# A series of minibinder variants against a DUF1307 protein

The starting design was a 90-residue minibinder that laid four strands against the strands and adjoining loops of its target, a DUF1307 domain-containing protein from Bacillaceae. Every structure and outcome here reflects how a prediction model saw the interface, and none came from an experiment.

Target sequence: MRKILMMFCCTLLLFGCSMNSKTESKASQTVAIVAVTSVNTIVYTSKENSDQLKEIEKGFDAKKVQSGQNETPTTDLTLSFINDSGKKVEYNVNYKQNLVTALGGKVYKLDSKTIQSLQEQFMN

Starting design: NRKRAFVSVPAKDDPSKLLWLVLQEKGNIYKIDLLAVSGGKVDVYTYEVDKKNGEELLRELIKKKAKEDGIDLSDEDIDKMVKEAFSQIN

Structure prediction before any mutation:
């Protein structure tokens, strides 16, 4: 009976697993997220913080290009996504504007729920 | 004012093995996070060290943890990594 419940939870994850499996084998899988604030560094790994890591990644996958901004947003949080080849993709996050700025200066807008979650996890 | 560095170096014999260094200056200490990436896994080691002799201590920590995790780094690789990290902080 408890095995069936655990299988149900795994089945929910498997609900989209075919794409996750193929993405995993394509060597662009995120294995760590490093969050840097003015006071602290917090590291999530796919091994120990899988749910938090996937939640953040999902929010960033939904980012939308923000055009027409010459003023660089201030930075409240820096997030670095490290993949399984050791490559880093970094974003500077502005909580109030719901904006993230990639290395190179491109700016994106995140959903407010994603920004709120980042604040809850990293503001301290 | 952000005083942090983010540097990686791959293992000599296996480019799929990497060591990442995250270095942050916090008052009179350095916060050090070493991330050993190998085979889709990451191991994290966190230290806080006094800034006095902090660069020397950082080199020794990198050397020790790279060896423990089987990430083959030369002394030259380690020195380059540390120099780059301190360059980024400034």
């Amino acid at each position: 009976m408890r095995k069936i419940l655990m299988m149900f939870c795994c089945t929910l994850l498997l609900f989209g697993c075919s794409m996750n499996s193929k993405t995993e084998s394509k060597a662009s899988q995120t294995v760590a997220i490093v969050a840097v604030t003015s006071v602290n560094t917090i590291v999530y790994t796919s091994k120990e913080n899988s749910d938090q890591l996937k939640e953040i990644e999902k929010g960033f996958d939904a980012k939308k290009v923000q055009s027409g901004q010459n003023e660089t947003p201030t930075t409240d949080l820096t997030l670095s996504f490290i993949n399984d080849s050791g490559k880093k993709v970094e974003y500077n996050v502005n909580y109030k504007q719901n904006l993230v700025t990639a290395l190179g200066g491109k700016v994106y807008k995140l959903d407010s729920k994603t920004i709120q979650s980042l604040q809850e996890q990293f503001m301290n | 004012n952000r005083k942090r560095a983010f540097v990686s170096v791959p293992a000599k014999d296996d480019p799929s093995k990497l060591l990442w260094l995250v270095l942050q200056e916090k008052g009179n200490i350095y916060k050090i996070d070493l991330l050993a990436v190998s085979g889709g896994k990451v191991d994290v080691y966190t230290y806080e060290v006094d800034k006095k002799n902090g660069e020397e201590l950082l080199r020794e920590l990198i050397k020790k943890k790279a060896k423990e995790d089987g990430i083959d780094l030369s002394d030259e690789d380690i020195d380059k990594m540390v120099k780059e990290a301190f360059s980024q902080i400034n």

The binder's Phe6, Trp20 and Val22 covered a patch that included target Val34, Ile82 and Lys88. Its Gln24, Lys26 and Lys31 made hydrogen bonds along target Thr37 to Thr41, and its fourth strand lay against target Val31, Ala32, Val43 and Thr45. All mutations were made in the binder, each on the best design so far, called the parent.

## Step 1: valine 37 to tryptophan

Val37, on the third strand, only grazed target Val31, Ile82, Asn83 and Asp84. The tryptophan variant showed essentially unchanged predicted binding and was not kept. It could not be placed reliably, so its contacts offered no explanation.

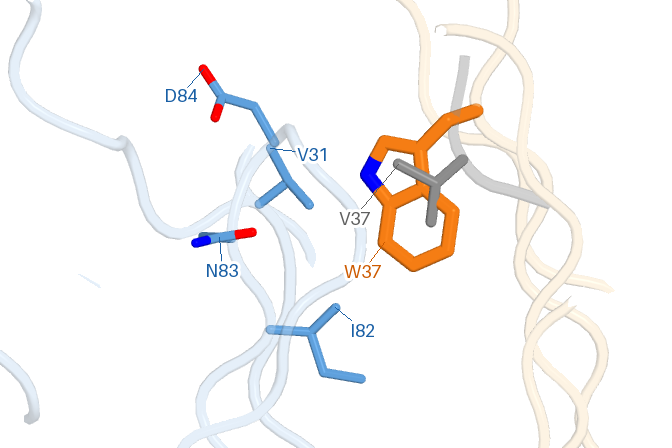
Valine 37 to tryptophan near target Val31, Ile82, Asn83 and Asp84, with the old side chain gray, the new one orange and target residues blue. The close-ups each come from a single predicted structure, whose polar contacts are dashed; the text follows the consensus of the predictions, so the two can differ.

## Step 2: valine 42 to isoleucine

Val42, on the fourth strand, rested against target Val31, Ala32 and Thr45. With isoleucine, the modelled interface was plausibly as stable as before, and the parent stayed. Ile42 still met target Val31 and Thr45, but its extra carbon found no new partner.

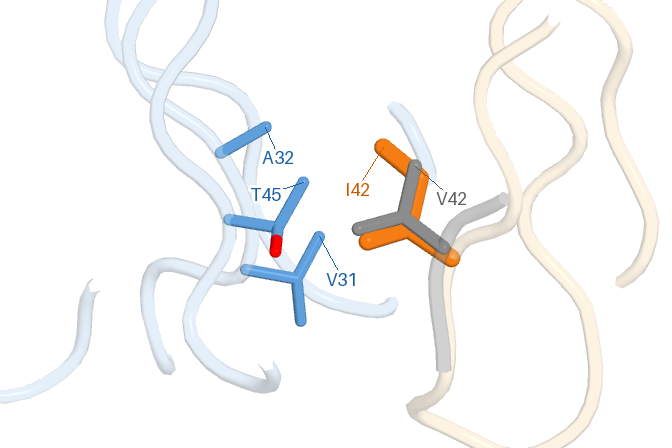
Valine 42 to isoleucine beside target Val31, Ala32 and Thr45.

## Step 3: leucine 18 to arginine

Leu18, on the second strand, lay against target Gly86. Arginine rendered the binder stickier in the prediction and was carried forward. Arg18 touched the same glycine, while binder Trp20 lost its hydrogen bond to that glycine's backbone. The contacts did not explain the gain, though a positive charge may suit the neighborhood of target Asp84.

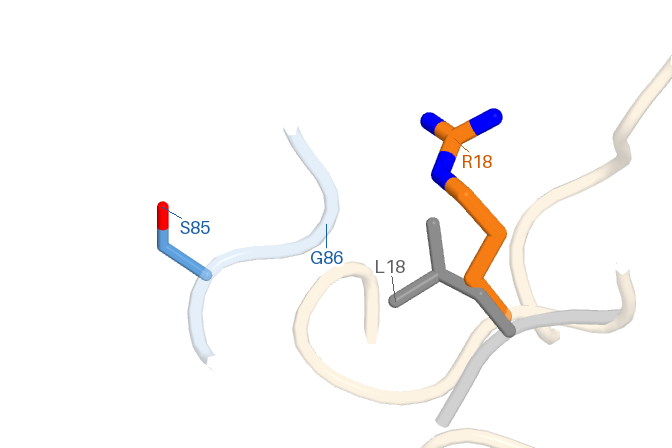
Leucine 18 to arginine beside target Ser85 and Gly86.

## Step 4: lysine 3 to asparagine

Lys3, in the N-terminal loop, had no lasting contact with the target. Following its mutation to asparagine, the binder was expected to bind less tightly, and lysine was retained. Asn3 also lacked a steady partner, and binder Trp20 regained its hydrogen bond to target Gly86, leaving the decline unexplained.

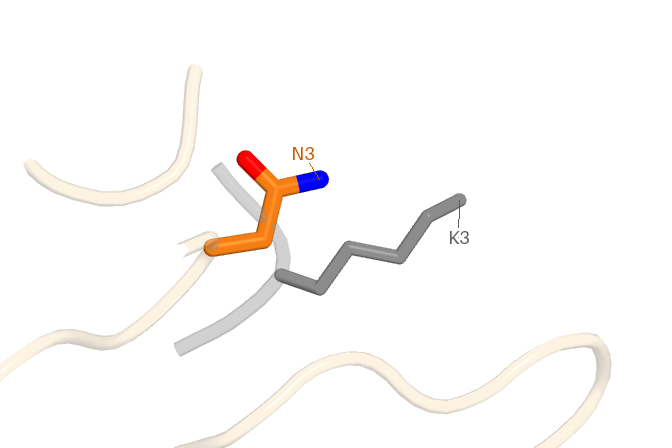
Lysine 3 to asparagine, with no target residue near enough to draw.

## Step 5: leucine 35 to proline

Leu35, on the third strand, pressed against target Val43. Next to the parent, the proline variant was predicted to bind far worse and was dropped. No dependable pose emerged. Proline lacks a backbone amide hydrogen and probably disrupted the strand.

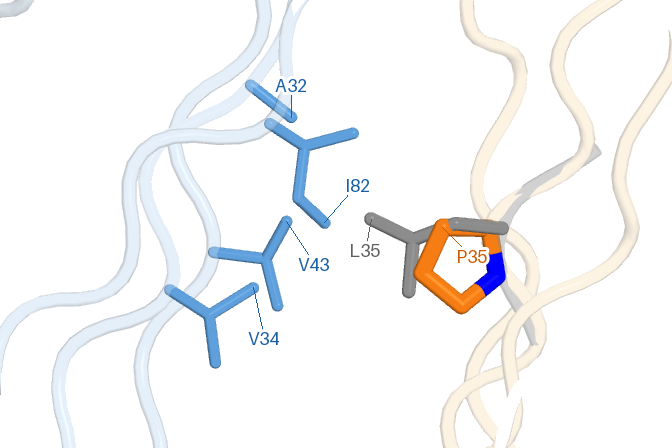
Leucine 35 to proline, overlaid on the parent's pose, with target Ala32, Val34, Val43 and Ile82.

## Step 6: lysine 26 to serine

In this parent, Lys26 on the second strand just brushed target Val39. The model suggested that serine left affinity lower than before, so lysine stayed. The variant's placement was uncertain, but serine may have been too short to reach the target's loop.

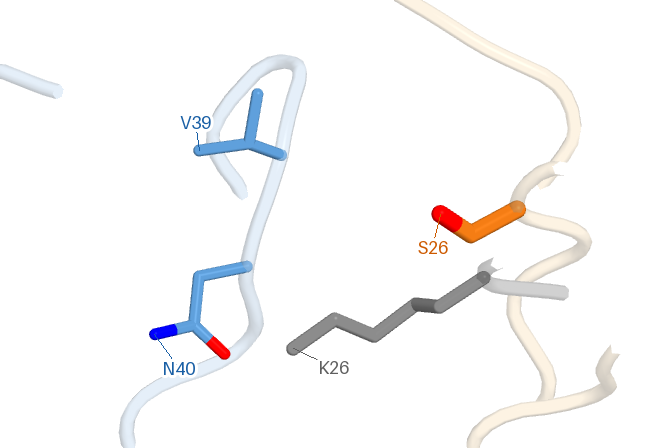
Lysine 26 to serine near target Val39 and Asn40.

## Step 7: valine 22 to tyrosine

Val22, midway along the second strand, sat against target Val34. The tyrosine variant showed greatly reduced predicted binding and was discarded. The model settled on no clear arrangement, perhaps because the large ring could not fit between the two sheets.

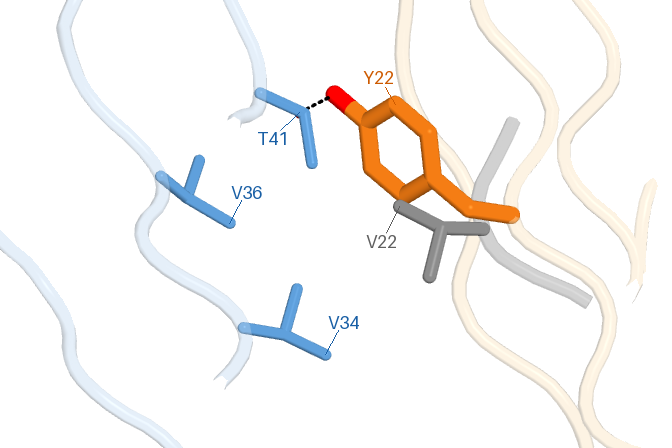
Valine 22 to tyrosine near target Val34, Val36 and Thr41.

## Step 8: valine 42 to isoleucine

This mutation was repeated with Arg18 present, in a parent whose Val42 touched target Val31 and Thr45. The computed interface was plausibly less stable, and valine remained. Ile42 kept both partners, while binder Trp20 and Val37 gained contacts with target Gly86. Nothing in these changes accounted for the loss.

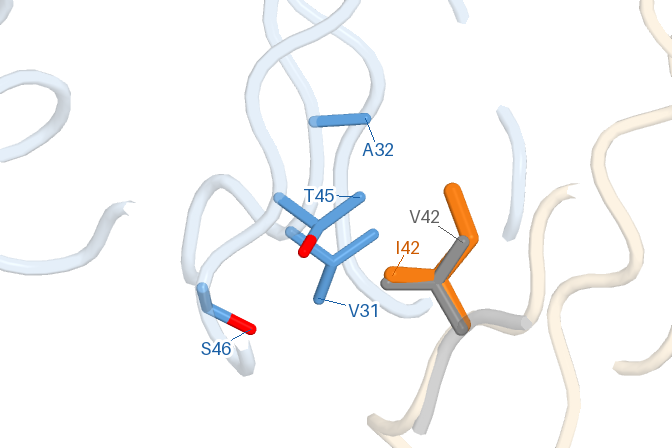
Valine 42 to isoleucine beside target Val31, Ala32, Thr45 and Ser46.

## Step 9: glutamine 24 to threonine

Gln24, on the second strand, formed a hydrogen bond with target Thr41. Threonine made the modelled binder less sticky and was not adopted. Its pose was unreliable, though the shorter side chain may have failed to sustain that bond.

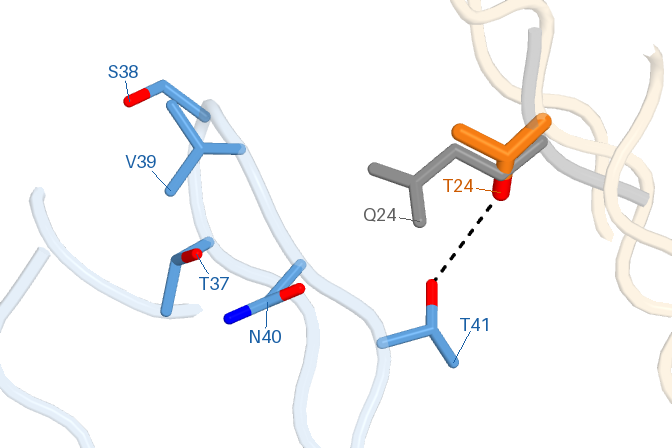
Glutamine 24 to threonine along target Thr37 to Thr41.

## Step 10: valine 42 to tryptophan

Val42 still lay against target Val31 and Thr45. Following its mutation to tryptophan, the binder was predicted to bind less tightly, and the parent stood. Trp42 additionally reached target Ser46 and Lys47, making a backbone hydrogen bond to the latter, but the binder shifted. Its Leu35 and Val37 gained contacts, while its Trp20 left target Gly86 and Lys87 and its Gln24 lost the bond to target Thr41. Accommodating the ring apparently cost more than it returned.

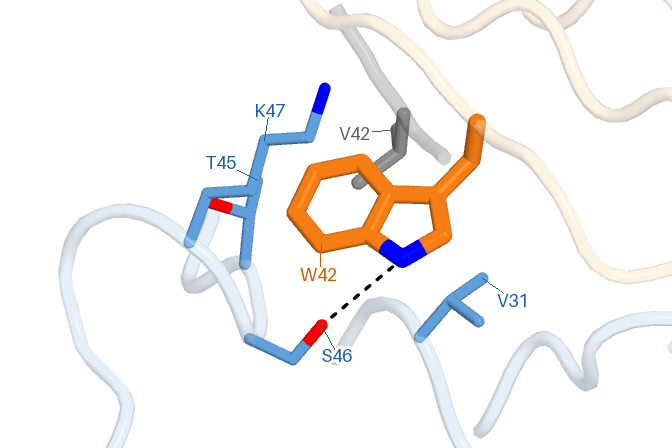
Valine 42 to tryptophan beside target Val31, Thr45, Ser46 and Lys47.

## Step 11: tryptophan 20 to threonine

Trp20, on the second strand, spanned target Ile82, Gly86, Lys87 and Lys88. Compared with the parent, the threonine variant was computed to bind worse and was set aside. It could not be positioned with confidence. A small side chain presumably could not cover this surface as the broad, flat indole had.

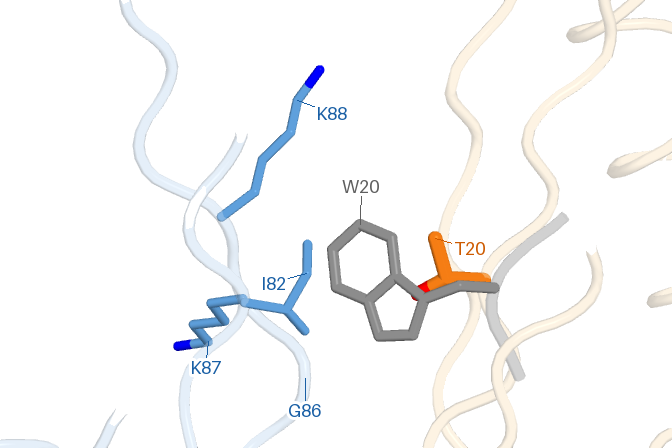
Tryptophan 20 to threonine near target Ile82, Gly86, Lys87 and Lys88.

## Step 12: aspartate 33 to threonine

Asp33, on the third strand, rested on target Val43. The model suggested that threonine left affinity far higher than before, and this variant became the parent. Thr33 and binder Val22 now met target Thr41, binder Leu35 reached target Val34, and binder Lys31 hydrogen-bonded to the backbone of target Val39. Removing a charge from beside a nonpolar valine probably let the sheets fit more closely, and threonine also favors strands.

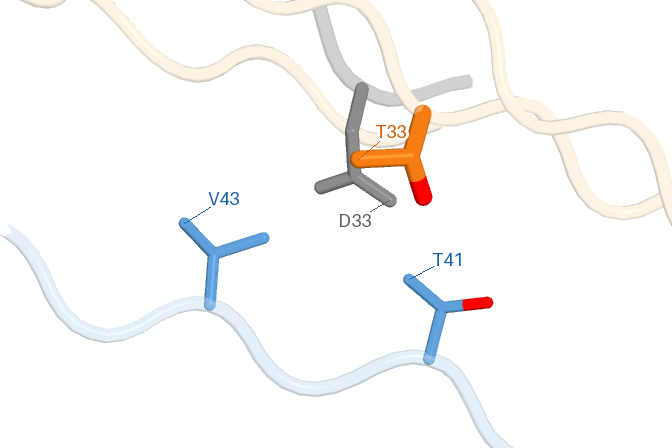
Aspartate 33 to threonine beside target Thr41 and Val43.

## Step 13: phenylalanine 6 to asparagine

Phe6, on the first strand, nestled among target Val34, Ser80 and Lys88. The asparagine variant showed sharply reduced binding in the model and was rejected. Asn6 only skimmed target Ser80, Lys88 and Glu90, suggesting that a small polar amide could not replace the ring's hydrophobic packing.

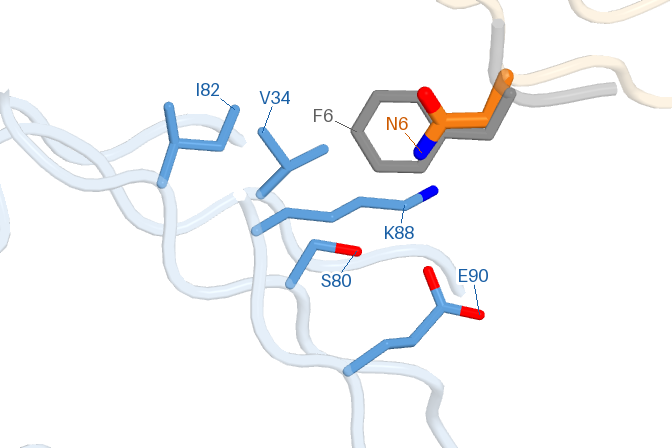
Phenylalanine 6 to asparagine among target Val34, Ser80, Ile82, Lys88 and Glu90.

## Step 14: phenylalanine 6 to isoleucine

The same Phe6, touching target Val34, Ser80 and Lys88, was changed to isoleucine. The predicted interface was plausibly less stable, so phenylalanine stayed. Ile6 held only target Lys88, and contacts along the binder's second and third strands rearranged. The milder penalty than with asparagine implied that hydrophobicity helped, but that the ring's reach mattered too.

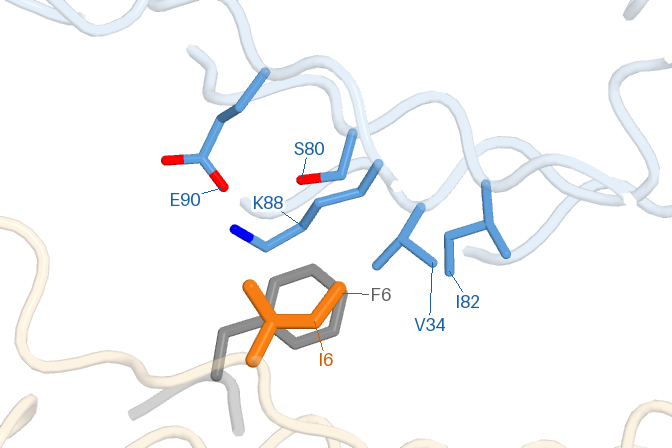
Phenylalanine 6 to isoleucine among target Val34, Ser80, Ile82, Lys88 and Glu90.

## Step 15: arginine 4 to phenylalanine

Arg4, in the N-terminal loop, leaned on target Val36 and formed a salt bridge with target Glu90. Phenylalanine was predicted to render the binder stickier and was carried forward. Phe4 covered target Val36 and Thr78, while binder Arg2 took over the salt bridge, albeit near the like charge of target Lys88. Binder Gln24 lost its bond to target Thr41. The added nonpolar packing likely outweighed these costs.

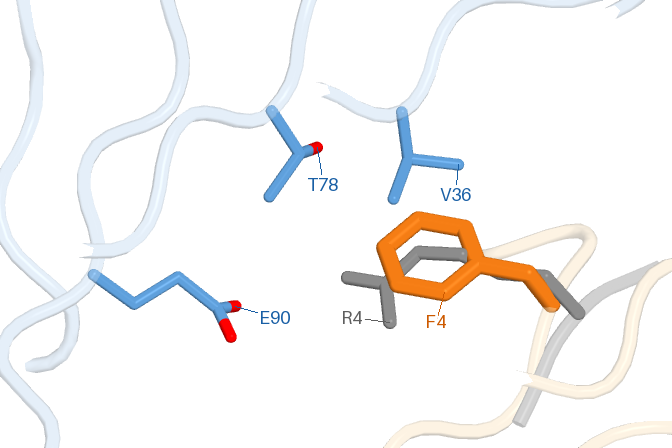
Arginine 4 to phenylalanine beside target Val36, Thr78 and Glu90.

## Step 16: glutamine 24 to alanine

Gln24 now touched target Asn40 and hydrogen-bonded to the backbone of target Thr37. With alanine, the binder was expected to bind about as tightly as the parent, which was retained. Ala24 made no persistent contact, so those interactions seemed dispensable. Threonine's earlier penalty may have reflected its branched shape, or a parent that still relied on the bond to target Thr41.

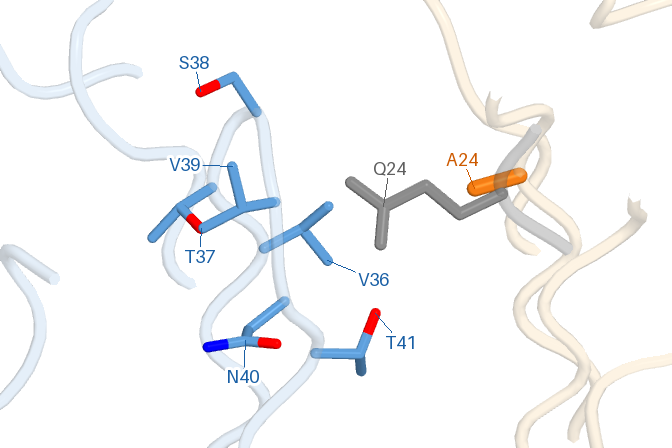
Glutamine 24 to alanine along target Val36 to Thr41.

## The final design and what the target wants

The best design came from step 15 and combined leucine 18 to arginine, aspartate 33 to threonine and arginine 4 to phenylalanine. Its interface was modelled with confidence, and its predicted binding was far better than the starting design's.

Final design: NRKFAFVSVPAKDDPSKRLWLVLQEKGNIYKITLLAVSGGKVDVYTYEVDKKNGEELLRELIKKKAKEDGIDLSDEDIDKMVKEAFSQIN

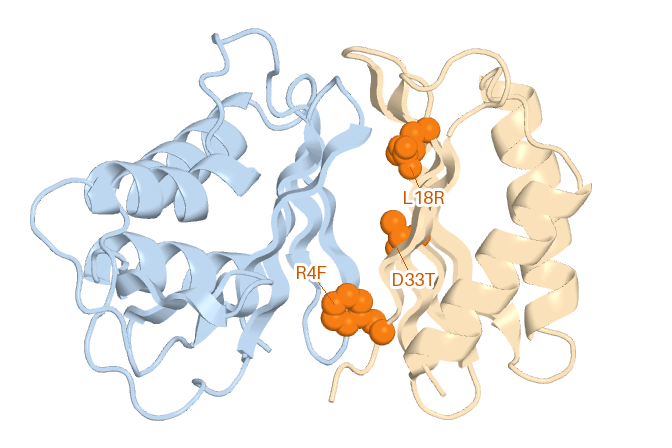
The final complex, with the target pale blue, the binder pale orange and side chains that differ from the start as orange spheres.

The predictions favored a mostly uncharged strand face with aromatic residues at particular sites: binder Phe6 over target Val34, Ser80, Ile82 and Lys88, binder Trp20 over target Ile82 and Gly86 to Lys88, and binder Phe4 against target Val36 and Thr78. Alongside these, they favored compact side chains at binder positions 22, 33 and 42 (valine, threonine and valine) and leucine at 35. At the binder's margins they preferred long, basic side chains at 3, 18 and 26, for reasons the contacts left unclear. They disfavored aspartate at 33, proline at 35, bulky rings at 22 or 42, and smaller replacements for the rings at 6 and 20.